A helical minibinder for an XRE family transcriptional regulator

The target is an XRE family transcriptional regulator from Bacillota, or possibly a single domain of it. Its site is largely helical and mixes aliphatic and aromatic side chains with charged groups and short loops.

Target sequence: MHLRFIFEALSDLNAPGEYMRYYRQLRGLTTRQLAEKLNIVPATVLAYEQGRFPIPYDIAVLLAEELQISESLLFDDFCVFISAPYTKLLHTVRKSYGLSQIDFAEKADISPSIYAKWESGSRRPSRKMYQQLKAIYSEI

Starting binder sequence: QVSRAGLRRFLAFIRRVIRYAKKRNGGKTLSPLSRKDLLEVIEEAKRYFRSPEAQRLLDEVERLIRQ

Backbone model:
């Protein structure tokens, strides 16, 4: 029954926090021990596992390392976006609107100077920016 | 469900980008520049997500880009 319970629990998992909790427990780590390894507080570990907050990209990378699992299990769609060549994706999206950087940034309600840094790759997009980008396409 | 929920949601977004870019280009195909850039995104994702299921999902999107 123990082996069957482990198998069924894994097959039922869907969200990054569920995989985080599953593999933390599989590695025999308490939330306090994992928090110590990540230099965060235990309450934050619990919040990520419960899905109360999205796992930040940099934390998901460290978690995958600590838990010896694929990053893809811990990535939501924003984390996948950040791991892709997002500057080319941003360029394609803007070009599909036929807009300059300034006009596209204004349409997305984003500072043009900040957007230019995202498209050039000199600054990483925020999770809010990614959501704003996606919202533009919901209008079509 | 599938352990790659993030990849599926990201690819749903990419499918919408493809659809919109085709519409802006006359409704049938992507421009050469859009096709090149989107193929690079998919190529990088294929290097990163190596499972057979992920490869299958990425192949489906690649076919849409190449139409």
């Amino acid at each position: 029954m123990h082996l069957r319970f482990i198998f069924e629990a894994l097959s039922d998992l869907n969200a990054p926090g569920e995989y985080m909790r599953y593999y933390r427990q599989l590695r025999g780590l308490t939330t306090r021990q994992l928090a110590e390894k990540l230099n965060i507080v235990p309450a934050t570990v619990l919040a990520y596992e419960q899905g109360r907050f999205p796992i930040p990209y940099d934390i998901a990378v460290l978690l995958a390392e600590e838990l010896q699992i694929s990053e893809s299990l811990l990535f939501d769609d924003f984390c996948v976006f950040i791991s892709a060549p997002y500057t080319k994706l941003l360029h394609t999206v803007r070009k599909s609107y036929g807009l300059s950087q300034i006009d596209f940034a204004e349409k997305a309600d984003i500072s043009p100077s900040i957007y230019a840094k995202w498209e050039s790759g000199s600054r990483r997009p925020s999770r809010k920016m990614y959501q704003q980008l996606k919202a533009i396409y919901s209008e079509i | 469900q599938v352990s790659r929920a993030g990849l599926r949601r990201f690819l749903a977004f990419i499918r919408r980008v493809i659809r919109y870019a085709k519409k802006r280009n006359g409704g049938k195909t992507l421009s050469p520049l859009s096709r090149k850039d989107l193929l690079e995104v998919i190529e990088e994702a294929k290097r990163y997500f190596r499972s057979p299921e992920a490869q299958r999902l990425l192949d489906e999107v690649e076919r849409l880009i190449r139409q």

The 67-residue binder lays its first helix against target Val80, Phe81, Leu89, Val93 and Tyr137, and its second against target Ser83, Pro85, Lys88 and Thr92. The structures and the outcomes, whether gains, losses or ties, are all computational predictions, not measurements. All mutations are in the binder, and each variant is compared with its parent, the best design up to that point.

Asparagine in place of Phe49 is strongly disfavored by the calculation. The phenylalanine, in the loop after the second helix, rests on target Ser72 and Val80, and the variant has no reliable modelled binding mode. A small polar amide is probably a poor substitute for a ring that covers nonpolar surface.

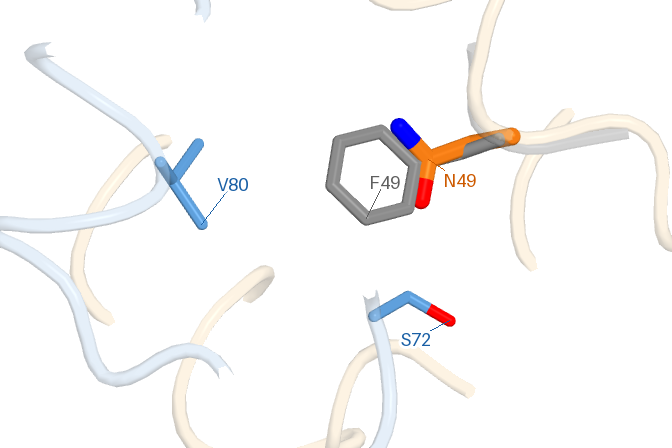
Asparagine (orange) in place of Phe49 (gray), superimposed on the parent's pose, with target Ser72 and Val80 in blue. Throughout, dashed lines are the polar contacts of just the one model drawn; the text counts only contacts that most of the models share.

With asparagine in place of Ser3, predicted affinity rises. This residue in the N-terminal loop keeps its packing against target Tyr19 and Leu73 and adds hydrogen bonds to the backbone of target Leu73 and Phe75. The amide apparently reaches main-chain groups that serine cannot, although binder Tyr48 loses its hydrogen bond to target Glu71. This variant becomes the parent.

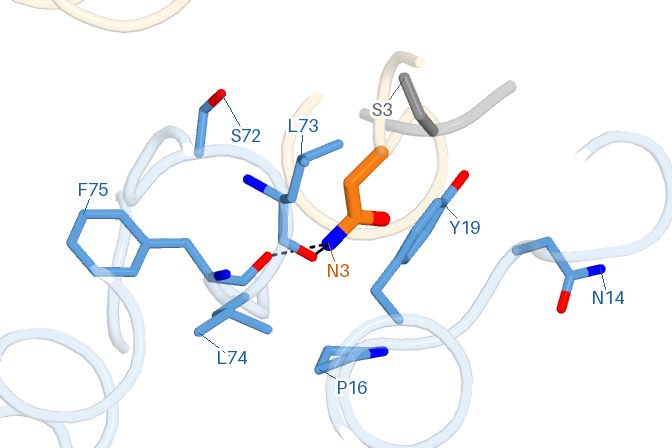
Asparagine in place of Ser3, near target Tyr19, Leu73 and Phe75.

Leucine in place of Ile14 scores level with the parent and is not kept. Either isomer meets target Leu89 from the first helix, while binder Phe13 loses touch with that residue in the variant. The branching of this side chain seems to matter little.

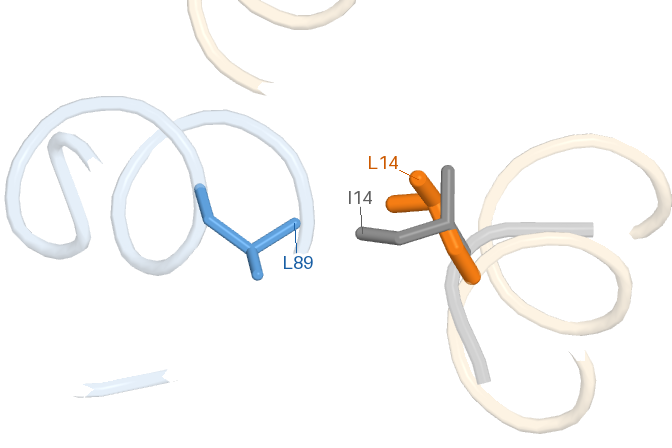
Leucine in place of Ile14, beside target Leu89.

Isoleucine in place of Phe10 scores far below the parent. The ring projects from the first helix among target Asp77, Val80, Phe81 and Leu89, and without it the binder cannot be placed with confidence. Hydrophobicity alone appears insufficient, perhaps because a smaller, branched side chain cannot span this surface.

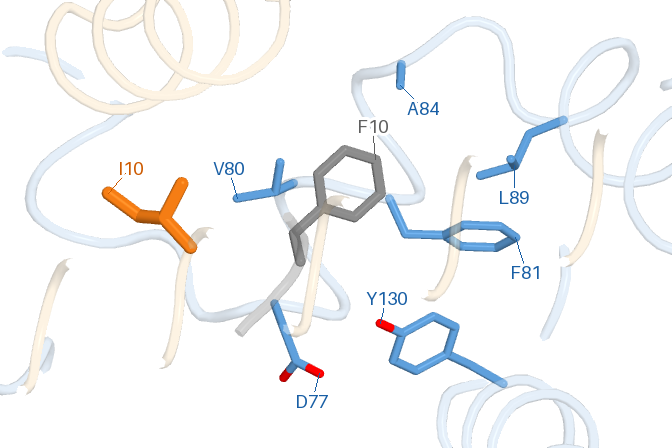
Isoleucine in place of Phe10, overlaid on the parent's pose among target Asp77, Val80, Phe81 and Leu89.

Arginine in place of Tyr20 is predicted to stabilize the complex. In the parent, this first-helix tyrosine lies against target Tyr137. Arginine keeps that contact, extends to target Ser96 and Tyr97, and hydrogen-bonds to the Ser96 backbone. Its long stem and polar tip plausibly outweigh the losses elsewhere: the bonds from binder Asn3 and Arg24 to the backbone of target Leu73 and Ser96, respectively, and the packing of binder Phe13 against target Leu89. Arg20 is carried forward.

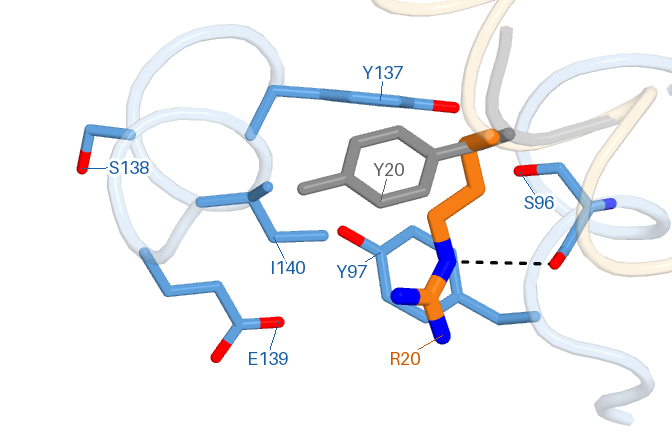
Arginine in place of Tyr20, with target Ser96, Tyr97 and Tyr137.

With methionine in place of Asn3 and leucine in place of Arg24, predicted affinity falls sharply. Methionine only grazes target Leu73, giving up the contact with target Pro16 and the hydrogen bond to the backbone of target Phe75. Leucine, late in the first helix, touches target Ser96 as arginine does. The visible losses are at position 3, but the cost cannot be assigned to either mutation alone.

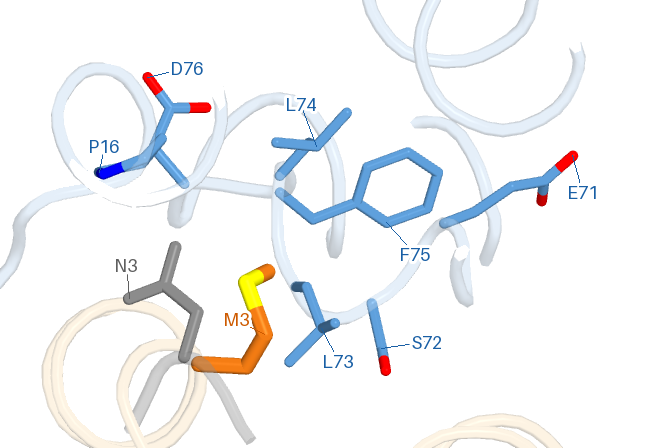
Methionine in place of Asn3, near target Pro16, Leu73 and Phe75.

A variant with tyrosine in place of Arg24 and leucine in place of Ser34 is heavily disfavored by the calculation. Tyrosine adds target Gly98 to the Ser96 contact, and leucine, on the second helix, turns a marginal approach to target Thr92 into packing against Thr92 and Lys95. More packing appears elsewhere, though binder Asn3 leaves target Pro16. These contacts do not explain the result.

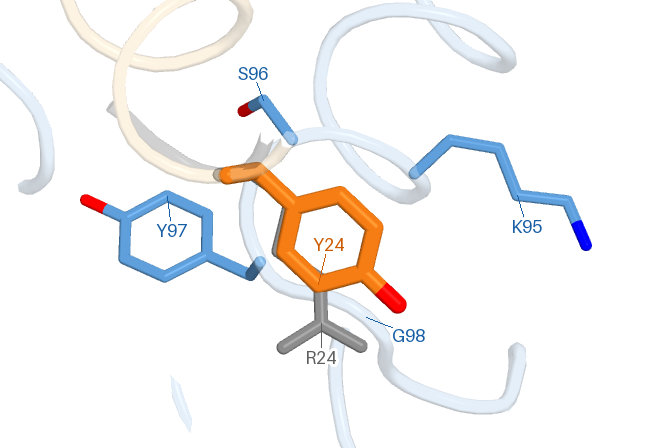
Tyrosine in place of Arg24, alongside target Lys95, Ser96, Tyr97 and Gly98.

Histidine in place of Glu44 leaves predicted affinity essentially unchanged. The second-helix glutamate touches only target Pro85, whereas histidine also meets target Ser83 and Ala84 and hydrogen-bonds to the Ser83 backbone. Binder Tyr48 regains its bond to target Glu71 but loses a main-chain bond to target Ser72. The added contacts bring no clear benefit, and the parent stands.

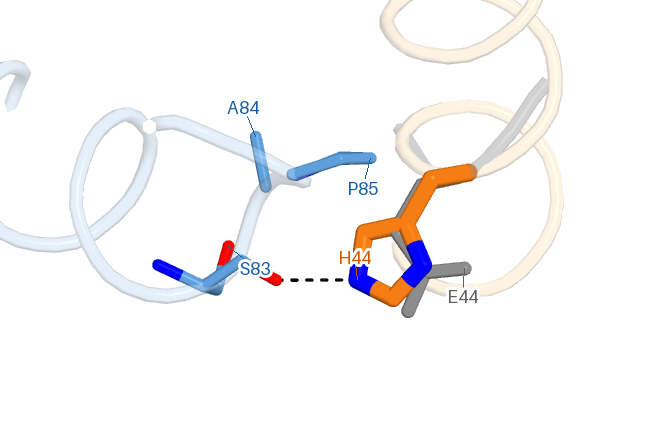
Histidine in place of Glu44, with target Ser83, Ala84 and Pro85.

Glycine in place of Glu40 is predicted to destabilize the complex severely. The glutamate lies against target Lys88 and forms a salt bridge with it, and no dependable pose emerges for the variant. Glycine removes the charge and may also loosen the second helix, so either effect could contribute.

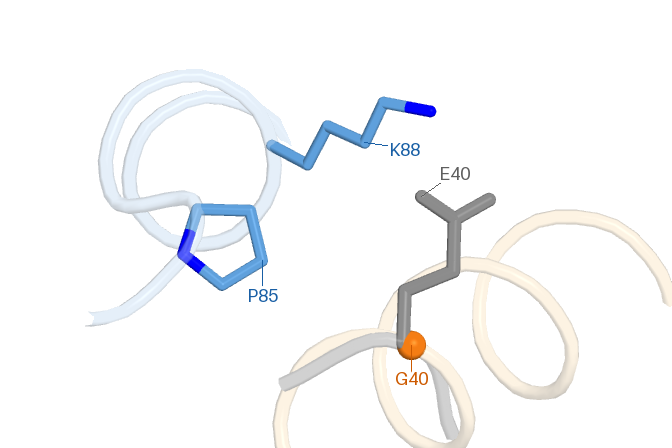
Glycine in place of Glu40, superimposed on the parent's pose near target Pro85 and Lys88.

Proline in place of Arg20 scores far below the parent, and the binder's position becomes uncertain. Proline cannot match the arginine's reach to target Ser96, Tyr97 and Tyr137 or donate its hydrogen bond. Lacking a backbone NH, it probably distorts the first helix as well.

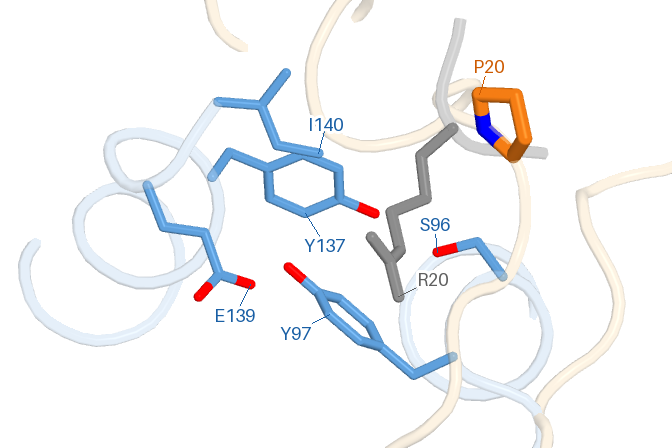
Proline in place of Arg20, overlaid on the parent's pose beside target Ser96, Tyr97 and Tyr137.

Arginine in place of Tyr48 is favored by the calculation. At the end of the second helix, tyrosine contacts target Phe75 and Ser83 and makes a main-chain hydrogen bond to target Ser72. Arginine retains only the Ser83 contact, but forms a salt bridge with target Glu71 and a hydrogen bond with target Tyr57, suggesting that a cation suits this spot. Binder Asn3 and Arg24 also gain bonds to the backbone of target Leu73 and Lys95, respectively. Arg48 joins the parent.

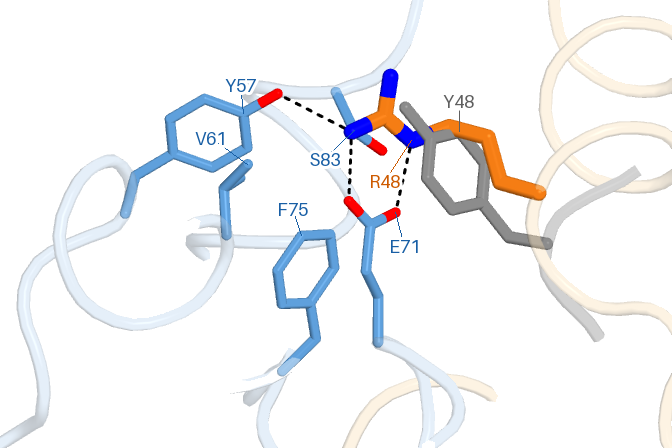
Arginine in place of Tyr48, with target Tyr57, Glu71 and Ser83.

Methionine in place of Phe13 is neutral in the calculation and is not adopted. This first-helix residue keeps target Tyr137 but loses target Leu133, and binder Arg16, Val17 and Arg20 all lose contact with Tyr137. The exact packing around that tyrosine appears to be adjustable.

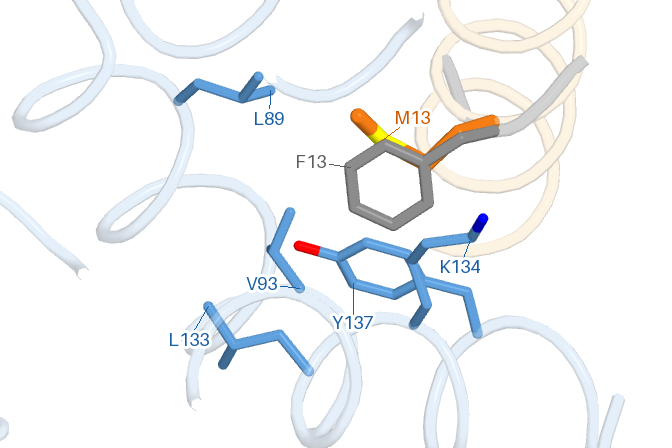
Methionine in place of Phe13, near target Leu133, Lys134 and Tyr137.

With arginine in place of Phe10, predicted affinity falls steeply. The parent's ring sits against target Val80, Phe81 and Leu89, while the variant finds no convincing pose. Burying a charge among these nonpolar groups is likely to be costly, even with target Asp77 nearby.

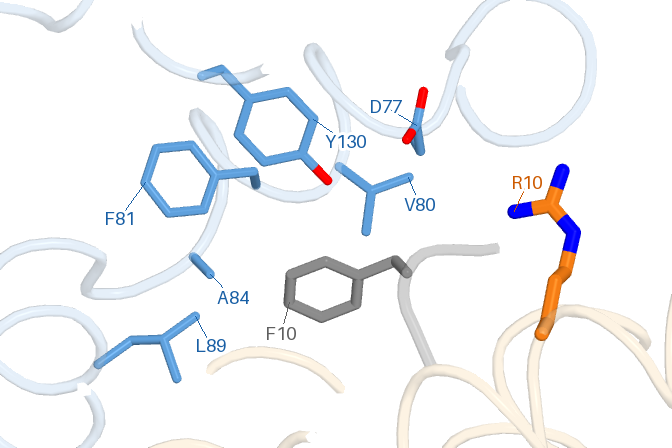
Arginine in place of Phe10, set on the parent's pose among target Asp77, Val80, Phe81 and Leu89.

Lysine in place of Arg24 scores about the same as the parent, so arginine stays. Lysine still touches target Ser96 but gives up target Tyr97 and Gly98 and the bond to the Lys95 backbone. Meanwhile, binder Gln1 and Val2 pick up target Tyr19 and Leu73, respectively. Either the arginine's extra contacts are worth little or these gains offset them.

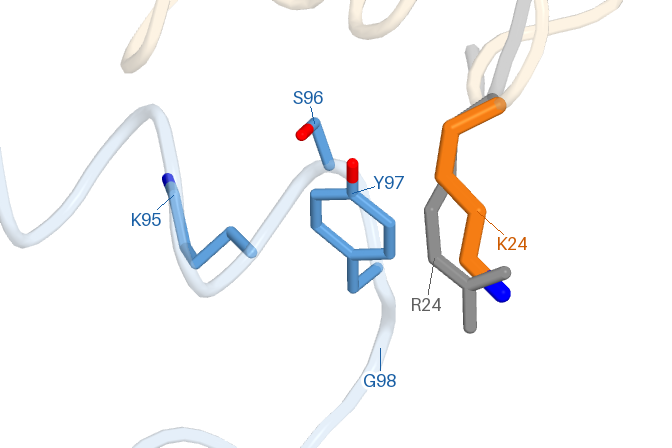
Lysine in place of Arg24, alongside target Lys95, Ser96, Tyr97 and Gly98.

Together, leucine in place of Arg4 and alanine in place of Glu44 score above the parent. The loop arginine has no consistent partner, and leucine only brushes target Ser72, while alanine preserves the contact with target Pro85. Binder Asn3 leaves target Leu73 and gains a hydrogen bond to target Tyr19. Alanine may steady the second helix, but the contacts offer no clear cause and neither mutation is tested alone. Both are carried forward.

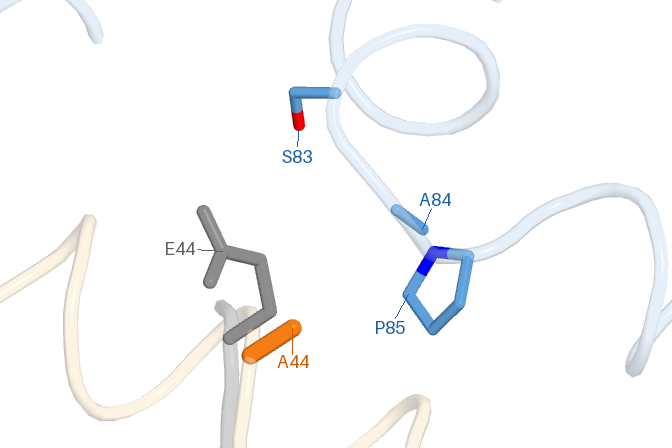
Alanine in place of Glu44, with target Ser83, Ala84 and Pro85.

Phenylalanine in place of Leu38 is disfavored by the calculation. Both side chains meet target Thr92 from the second helix. Binder Arg24 gains hydrogen bonds to target Ser96, but binder Phe13 loses target Leu133, and binder Arg16 and Val17 lose target Tyr137. The bulkier ring may shift how the first helix is seated, although similar losses are tolerated with methionine at position 13.

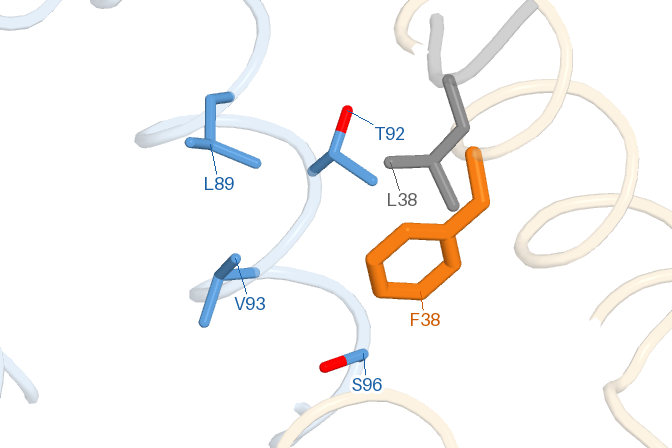
Phenylalanine in place of Leu38, near target Leu89, Thr92, Val93 and Ser96.

Leucine in place of Phe13 makes no appreciable difference to predicted affinity, and phenylalanine is retained. Leucine keeps target Lys134 and Tyr137 but not Leu133, and binder Arg20 slips off Tyr137. As with methionine, a nonaromatic hydrophobic side chain seems adequate here.

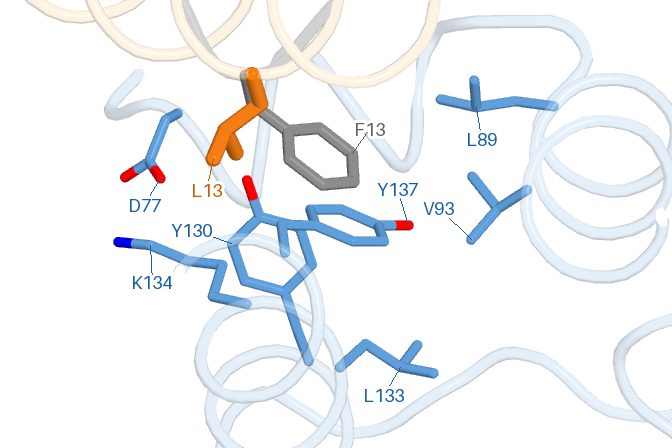
Leucine in place of Phe13, with target Leu133, Lys134 and Tyr137.

Tryptophan in place of Phe10 scores on a par with the parent and is not taken forward. The indole keeps target Asp77, Val80 and Phe81 and exchanges Leu89 for Ala84. Set beside the isoleucine and arginine variants, this suggests that the position needs a broad aromatic face, with some latitude in size.

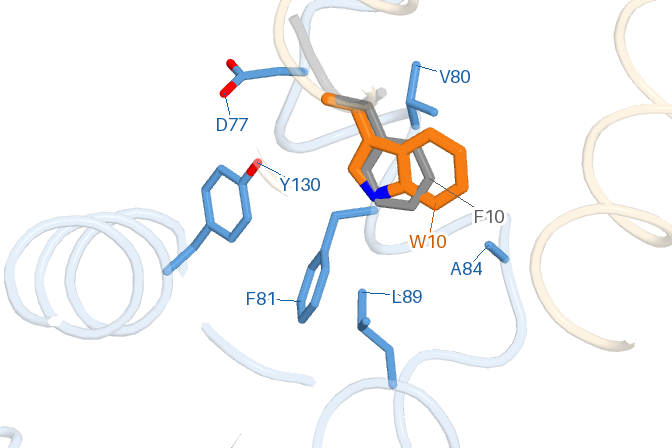
Tryptophan in place of Phe10, among target Asp77, Val80, Phe81 and Ala84.

The best design of the series carries asparagine in place of Ser3, leucine in place of Arg4, arginine in place of both Tyr20 and Tyr48, and alanine in place of Glu44. It scores far above the starting binder, and its interface is predicted with confidence.

Final binder sequence: QVNLAGLRRFLAFIRRVIRRAKKRNGGKTLSPLSRKDLLEVIEAAKRRFRSPEAQRLLDEVERLIRQ

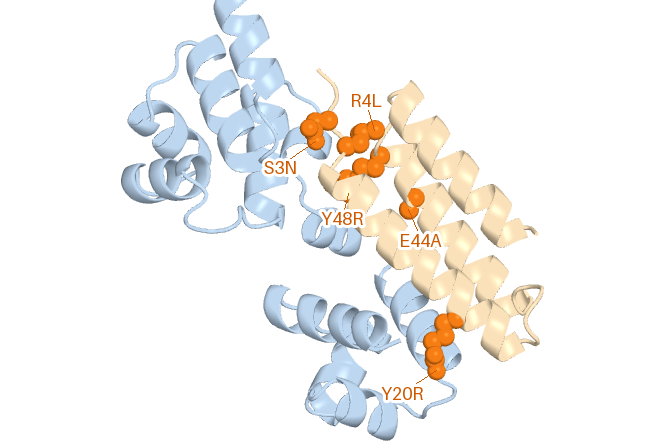
The final complex, with the target in pale blue, the binder in pale orange and the side chains that differ from the start as orange spheres.

For this target, the predictions favor a binder with aromatic anchors supported by well-placed polar groups. Binder position 10 calls for phenylalanine or tryptophan against target Val80 and Phe81, binder Phe49 covers target Ser72 and Val80, and binder Glu40 pairs with target Lys88. Arginine is preferred to tyrosine at position 20, where it reaches the backbone of target Ser96, and at position 48, where it meets target Glu71 and Tyr57. Asparagine is favored at position 3, with hydrogen-bond partners that vary between target Tyr19 and the backbone of target Leu73 and Phe75.

The calculations are more permissive elsewhere in the binder, accepting phenylalanine, methionine or leucine at 13, isoleucine or leucine at 14, and arginine or lysine at 24, while Leu4 and Ala44 are favored as a pair. They argue against isoleucine or arginine at 10, asparagine at 49, proline at 20, glycine at 40 and, less strongly, phenylalanine at 38. Uncharged replacements at 24 deserve caution, though they appear only alongside other mutations. Added contacts alone do not reliably raise predicted affinity.